The target is a TfoX N-terminal domain-containing protein from Planctomycetia.

Target sequence: MAYDELLARRVRPFLAGYPGFSEKRMFGGIAYFLDGNWCIGIFKESMVVRVGLEDYEAALQEPHVTPFGSEGRTMRGWVMVDPLGLEDLPAVRAWVERGAAFVETLPPKE

Starting minibinder: DEELLDFILDFYDAFPDYFYDYIKELLKSQSPERRKKIKKRLKKYYEKTDDKEFKKALKKLIYD

The predicted pose of the binder on its target:
Amino acid sequence: MAYDELLARRVRPFLAGYPGFSEKRMFGGIAYFLDGNWCIGIFKESMVVRVGLEDYEAALQEPHVTPFGSEGRTMRGWVMVDPLGLEDLPAVRAWVERGAAFVETLPPKE
Amino acid sequence: DEELLDFILDFYDAFPDYFYDYIKELLKSQSPERRKKIKKRLKKYYEKTDDKEFKKALKKLIYD
């Protein structure tokens, strides 16, 4: 497994009640979608959160957050939250809700 | 990070405006040996996918 199943189980309930919730499981990770739009991903022990461009710089100021992507090439509007930023359920919930708040502003894809 | 590349490729449709440019720039920044390894990995996705737009993008990254 290339991702933390326990983290996935902690994240999923916070999104499962949203309209249009779906998930896609792949070898490299899990992605959770709201109405066809990516919201949250699980990669190794980290959570990938789609915060959008307006919240991006503020999200990067949070402890244990890095840009999503490799050095020198990042995907603006997505952040990676490391395990130390996800130590308890309130922290996980806060990040999930931050991603969901952005994604709910997007037109549905399906 | 090879695992990150796989993650991006597994979920390419979540990153339609960025995944192509991300991989293109990654290839430019790598040694010839690592570039060859990455292209070999891209070929596996190219052979597997039924998505015409994804297949087209992979072809450009591998051969152009």
């Amino acid at each position: 497994m290339a991702y933390d199943e326990l983290l996935a189980r902690r994240v999923r309930p916070f999104l499962a009640g949203y309209p249009g919730f779906s998930e896609k499981r792949m070898f490299g990770g899990i992605a959770y979608f709201l109405d066809g739009n990516w919201c949250i991903g699980i990669f190794k022990e980290s959570m990938v959160v789609r915060v959008g461009l307006e919240d991006y710089e503020a999200a990067l100021q949070e402890p244990h957050v890095t840009p999503f992507g490799s050095e020198g090439r990042t995907m603006r509007g997505w952040v990676m939250v490391d395990p130390l930023g996800l130590e308890d359920l309130p922290a996980v919930r806060a990040w999930v809700e931050r991603g969901a708040a952005f994604v709910e502003t997007l037109p549905p894809k399906e | 990070d090879e695992e990150l590349l796989d993650f991006i490729l597994d979920f390419y449709d979540a990153f339609p405006d960025y995944f192509y440019d991300y991989i293109k720039e990654l290839l430019k920044s790598q040694s010839p040996e690592r570039r060859k390894k990455i292209k070999k990995r891209l070929k596996k996705y190219y052979e597997k996918t039924d998505d015409k737009e994804f297949k087209k993008a992979l072809k450009k990254l591998i051969y152009d």

None of these binders has been made or assayed, and every structure and binding effect described is a prediction.

The first mutant has tyrosine in place of Phe7, leucine in place of Asp10 and leucine in place of Asp21. It is predicted to bind more weakly than the starting design, which remains the incumbent. In the incumbent's first helix, Phe7 lies against target Gly29, Trp38, Phe43, Val48 and Phe68, and Asp10 hydrogen-bonds to the backbone of target Gly28. The mutant cannot be placed reliably, so an ill-fitting hydroxyl and a lost hydrogen bond are only possible causes.

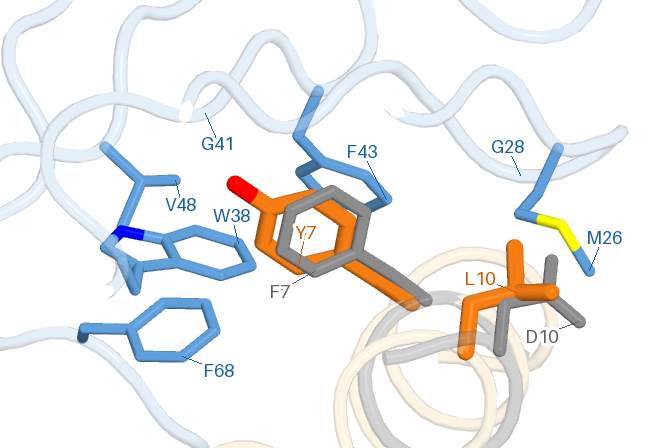
Tyrosine at 7 and leucine at 10, overlaid on the incumbent's pose near target Met26, Gly28, Trp38 and Phe43, with old side chains gray, new ones orange and target residues blue. Here and below, any dashes link polar atoms that lie close in one sampled model; only those that persist from model to model count as bonds in the text.

Aspartate in place of Phe15, glutamine in place of Tyr18 and glycine in place of Glu25 are together predicted to stabilize the complex, and this mutant becomes the incumbent. Loop residue 15 trades contacts with target Trp38, Phe68 and Met75 for a hydrogen bond to Trp78. In the second helix, Gln18 bonds to the backbone of target Arg76, while Gly25 largely lets go of target Arg73. Binder Phe19 now reaches target Trp38, perhaps compensating for the lost rings.

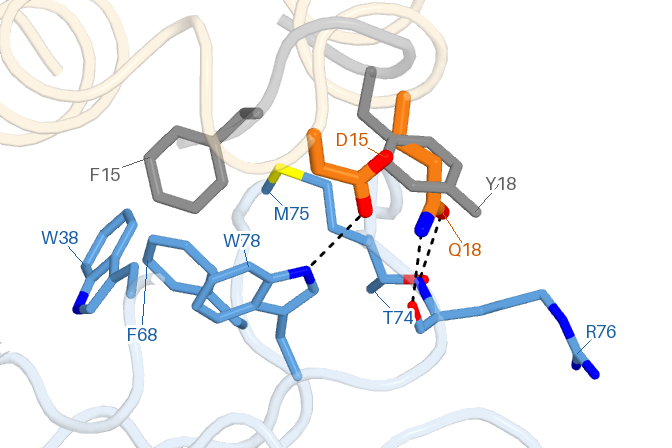
Aspartate at 15 and glutamine at 18, with target Trp38, Met75, Arg76 and Trp78.

With aspartate in place of Glu3, leucine in place of Asp6 and valine in place of Gln30, the next mutant is expected to be a stronger binder and takes over as incumbent. Asp3 keeps the salt bridge to target Lys44 and adds contact with Phe27. Leu6 also meets that target ring, whereas Asp6 had no lasting partner, and Val30 settles against target Glu71. Covering an aromatic loop residue with leucine plausibly helps, although the substitutions are not tested separately.

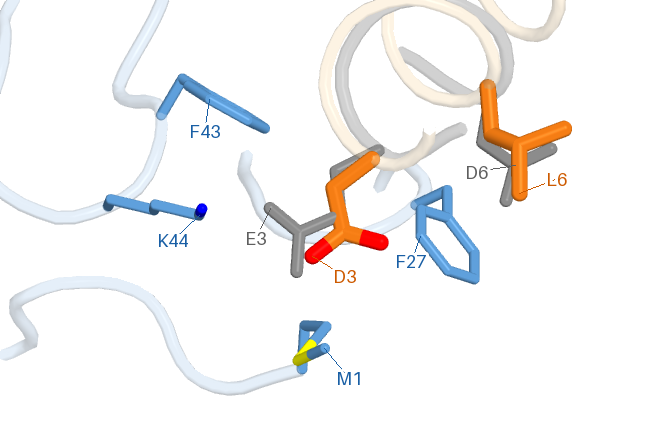
Aspartate at 3 and leucine at 6, with target Phe27, Phe43 and Lys44.

Isoleucine in place of Leu5 and glutamate in place of Ile8 are predicted to destabilize the complex greatly, and both are discarded. Ile5 moves closer to target Ser70. Glu8 hydrogen-bonds to that serine but brings a charge against target Phe68 and Gly69, where Ile8 offered hydrocarbon. The binder's salt bridges from Asp3 to target Lys44 and from Asp15 to target Lys109 disappear. Partial burial of the carboxylate may cost more than its new bond returns.

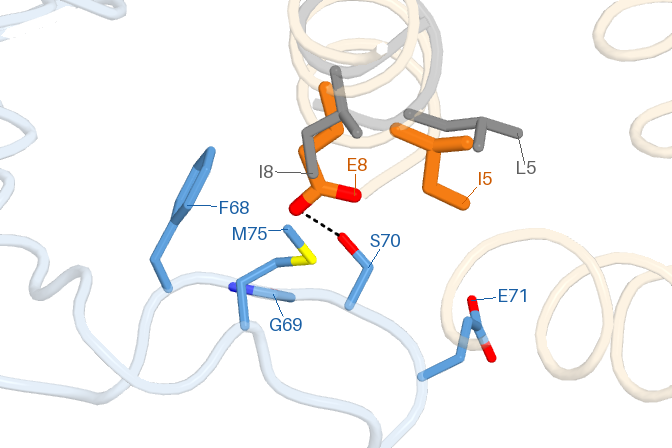
Isoleucine at 5 and glutamate at 8, with target Phe68, Gly69 and Ser70.

A mutant carrying asparagine in place of Asp1, tryptophan in place of Ile8 and leucine in place of Phe19 is predicted to bind much more weakly, so the incumbent stands. Asn1 cannot keep the salt bridge to target Lys44. Trp8 leaves target Gly69 and Ser70 for Trp38, Phe68, Met75 and Trp78, while Leu19 retains Met75 but loses Trp38. Binder Phe7 also parts from target Met26 and Ile42, suggesting that the bulky indole may disturb how the helix sits.

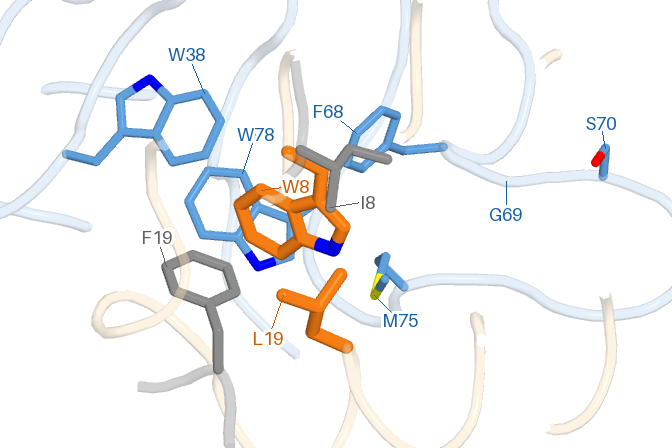
Tryptophan at 8 and leucine at 19, with target Trp38, Phe68, Met75 and Trp78.

Aspartate in place of Phe11, on its own, is expected to make a far weaker binder and is not retained. In the incumbent, this first-helix ring rests on target Met26, Ala31 and Trp38. No dependable bound structure emerges for the mutant, but a carboxylate would probably be poorly solvated among such nonpolar neighbours.

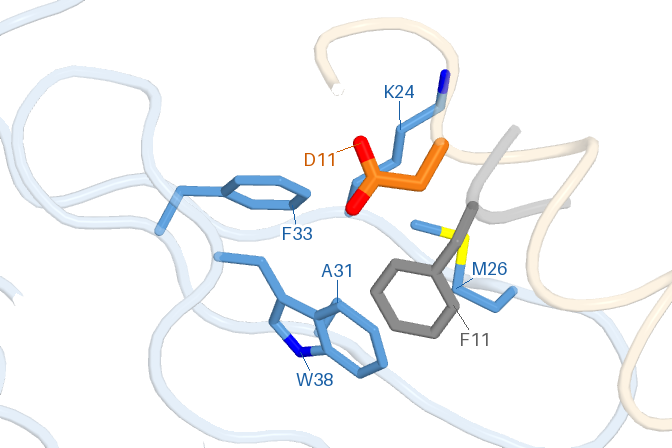
Aspartate at 11, overlaid on the incumbent's pose near target Met26, Ala31 and Trp38.

Alanine in place of Phe11 is predicted to stabilize the complex and is carried forward. The methyl group touches only target Trp38, yet binder Phe7 regains target Trp38 and Val48, and binder Leu4 reaches target Met80. A small side chain may let the helix seat better. The ring is evidently dispensable, which points to charge or polarity as the trouble with aspartate.

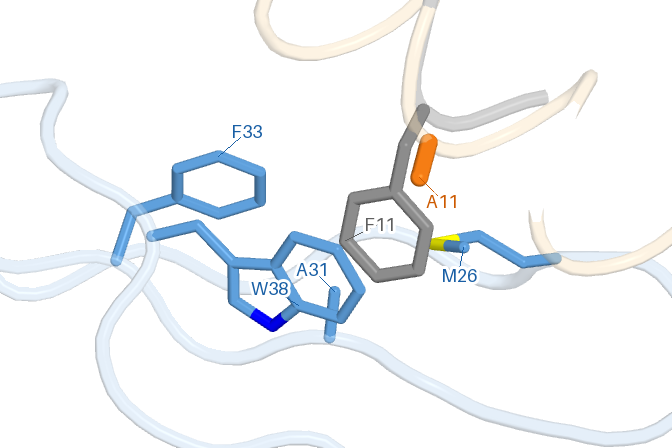
Alanine at 11, with target Met26, Ala31, Phe33 and Trp38.

Combining methionine in place of Ile8 with glutamate in place of Asp21 gives a mutant predicted to bind more tightly, and it replaces the incumbent. Met8 stays against target Phe68 and Gly69 but releases Ser70. Binder Leu4 and Tyr22 both gain target Gly69, with Leu4 giving up Met80. Flexible, unbranched methionine may suit this loop, but residue 21, off the interface in either form, could also contribute because glutamate favors helices more than aspartate does.

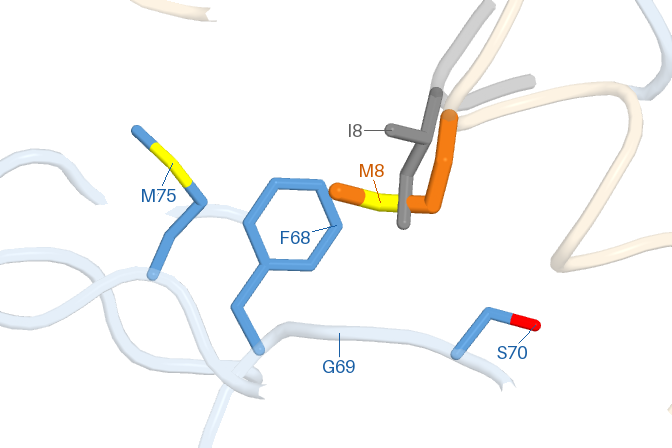
Methionine at 8, with target Phe68, Gly69, Ser70 and Met75.

Phenylalanine in place of Leu42 is predicted to destabilize the complex and is dropped. Neither side chain at this third-helix position engages the target, and the only new contact is between binder Met8 and target Met75. The interface does not explain the result, which may reflect packing within the binder.

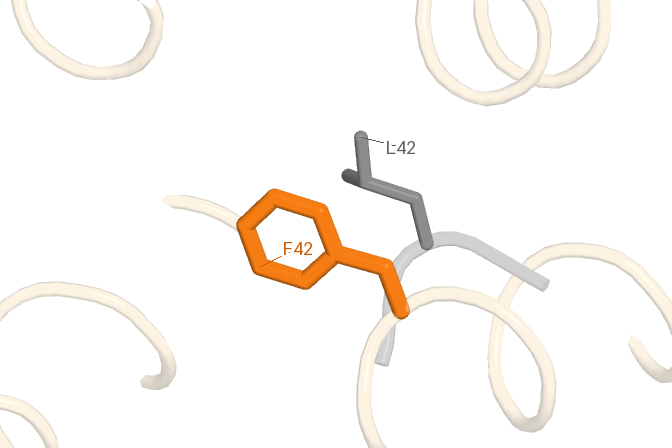
Phenylalanine at 42, with no target residue near enough to draw.

The next mutant has methionine in place of Phe19, phenylalanine in place of Tyr22 and methionine in place of Arg34. It is expected to be a much weaker binder, leaving the incumbent unchanged. Phe19 spans target Trp38, Phe68, Met75 and Trp78, of which Met19 keeps only Met75. Phe22 lacks the hydroxyl of Tyr22, and the hydrogen bonds to the target backbone at Ser70 and Arg73 vanish. Met34 forfeits the salt bridge to target Glu71. Any of these losses could matter.

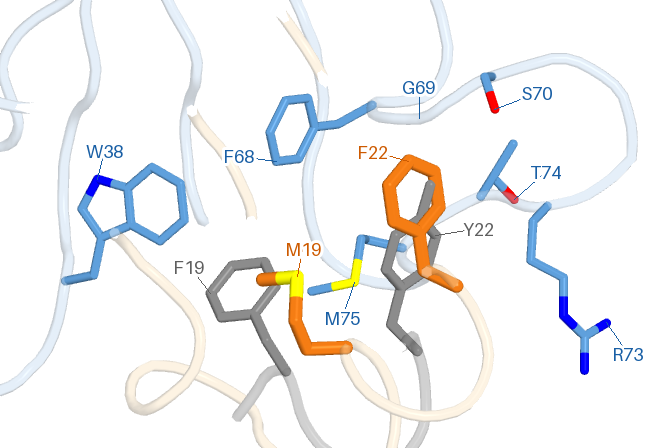
Methionine at 19 and phenylalanine at 22, with target Trp38, Phe68, Ser70, Arg73 and Met75.

With isoleucine in place of Leu9, the binder is predicted to bind far more weakly, and leucine is kept. Neither residue holds a contact with the target. Binder Leu4 loses target Gly69 and binder Asp15 gains a salt bridge to target Arg50, shifts that hardly account for so large an effect. A beta-branched side chain may strain the first helix.

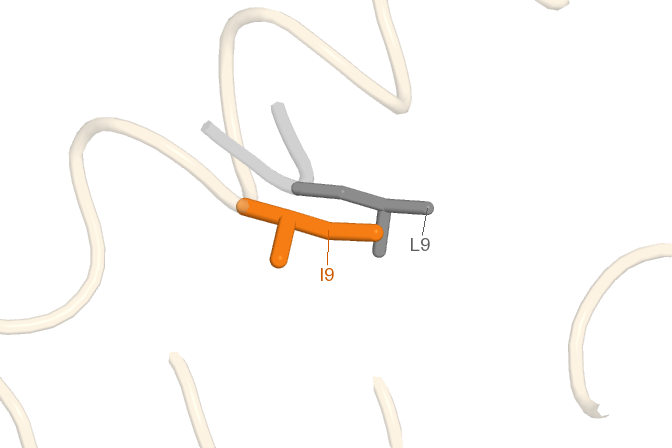
Isoleucine at 9, with no target residue within drawing range.

Phenylalanine in place of Ile23, glutamate in place of Lys37 and phenylalanine in place of Leu42 are jointly predicted to destabilize the complex, and none is adopted. All three positions, in the second and third helices, stay clear of the target. New polar contacts appear with target Arg50, Ser70 and Lys109, so the interface offers no explanation. Phe42 was already unfavorable alone.

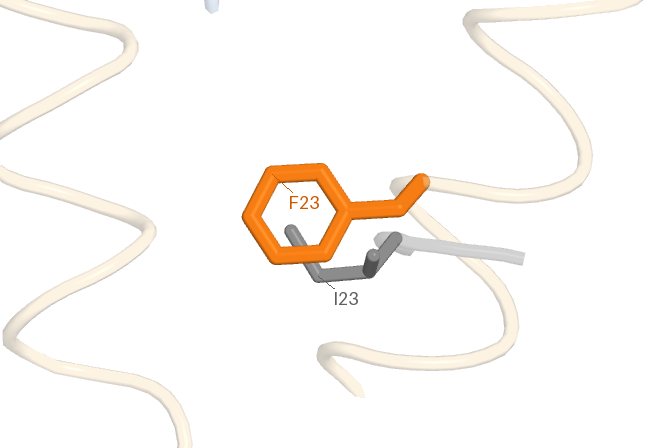
Phenylalanine at 23, with no target residue close enough to show.

Alanine in place of Asp1, leucine in place of Phe7 and threonine in place of Met8 yield a mutant expected to be a far weaker binder, and the incumbent is retained. Asp1 only grazes the target, but Phe7 fills a site formed by target Met26, Gly29, Trp38, Ile42, Phe43, Val48 and Phe68, with Met8 alongside. The mutant's placement is too uncertain to assign contacts. Smaller side chains at 7 and 8 may leave this surface underfilled.

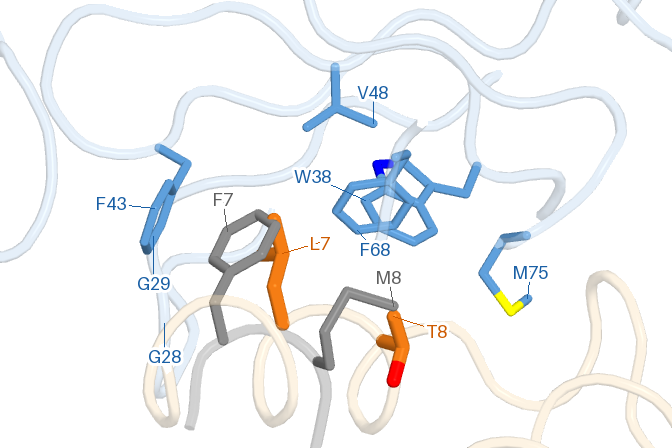
Leucine at 7 and threonine at 8, with target Trp38, Phe43, Val48 and Phe68.

A mutant with serine in place of Asp1, glutamate in place of Lys37 and phenylalanine in place of Leu42 is predicted to bind much more weakly and is set aside. Ser1 forms a backbone hydrogen bond to target Ser70, while residues 37 and 42 remain off the interface. Binder Asp10 gains a salt bridge to target Lys24, but binder Asp3 loses its bridge to target Lys44. Less negative charge near that lysine may add to the cost of Phe42.

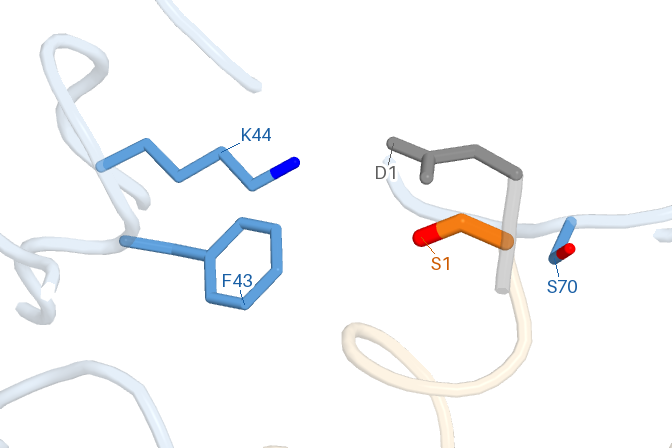
Serine at 1, with target Phe43, Lys44 and Ser70.

Phenylalanine in place of Leu5 is predicted to destabilize the complex severely, so the incumbent keeps its leucine. Leu5 makes a backbone hydrogen bond to target Ser70, whereas Phe5 has no persistent contact. Since the bond involves the main chain, the ring probably acts indirectly, by shifting the start of the helix relative to the target loop.

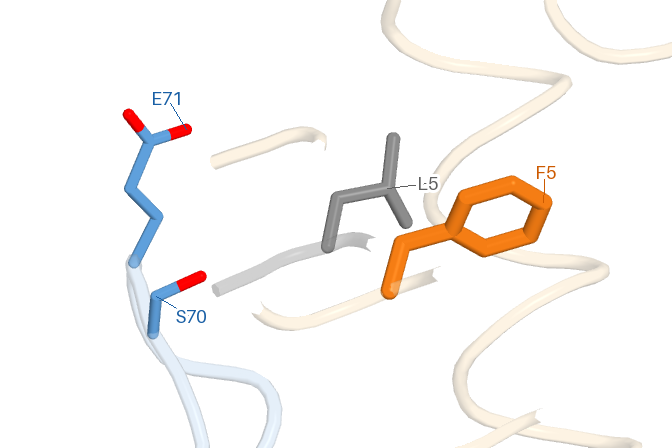
Phenylalanine at 5, with target Ser70 and Glu71.

Aspartate in place of Glu2 with glutamate in place of Lys37 is expected to give a weaker binder, and neither substitution is kept. Both positions are out of contact with the target before and after. Binder Ala14 and Asp15 gain polar links to target Lys109 and Arg50, respectively, which leaves the decline unexplained.

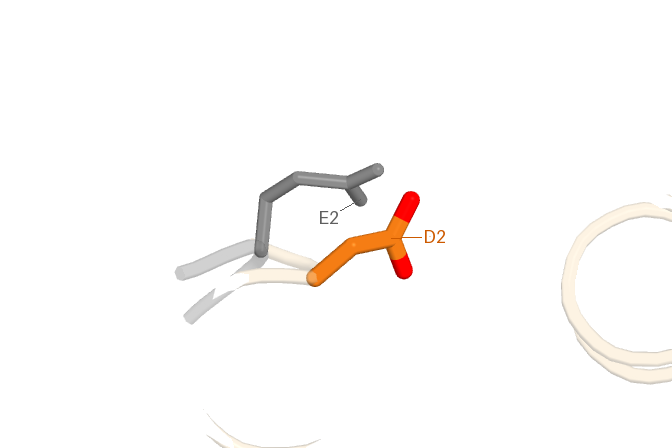
Aspartate at 2, with no target residue in range to be drawn.

The best design overall is the mutant that introduced Met8 and Glu21, which also inherits Asp3, Leu6, Ala11, Asp15, Gln18, Gly25 and Val30. It is predicted to bind far more tightly than the starting design, and its interface is modelled with confidence.

Final sequence: DEDLLLFMLDAYDADPDQFYEYIKGLLKSVSPERRKKIKKRLKKYYEKTDDKEFKKALKKLIYD

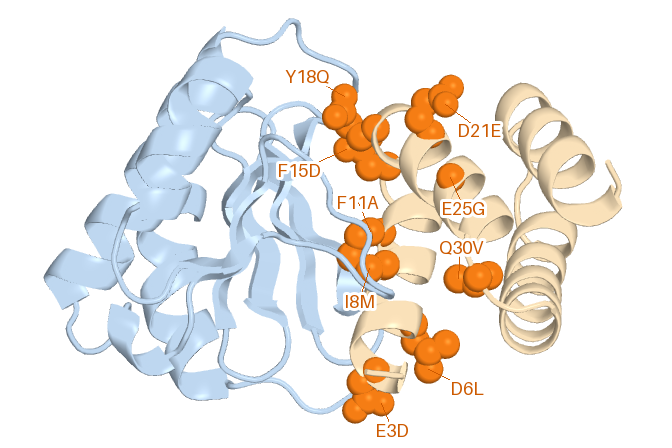
The whole final complex, with the target pale blue, the binder pale orange and side chains that differ from the start as orange spheres.

The predictions favor a binder that covers the target's hydrophobic surface around Trp38, Phe43, Val48 and Phe68. Phe7 is central, supported by Leu4, a flexible nonpolar residue at 8 and a small nonpolar one at 11. From the second helix, Phe19 covers target Trp38, Phe68, Met75 and Trp78, and Tyr22 bonds to the backbone of the target's Ser70 to Arg73 loop. Leu5 also bonds to that loop, and Leu6 covers target Phe27. At the rim, the favored design pairs Asp3 with target Lys44, Asp10 with the target backbone at Phe27, Asp15 with target Lys109, Gln18 with target Arg50 and Arg34 with target Glu71.

Single substitutions argue against aspartate at 11, phenylalanine at 5 or 42, and isoleucine at 9, so even positions away from the target need care. Combined substitutions argue less firmly against replacing Phe7, Phe19, Tyr22 or Arg34, and against a charged, very bulky or short polar side chain at 8. Overall, the predictions favor a close nonpolar fit over sheer bulk, with charges kept at the edge beside complementary target residues.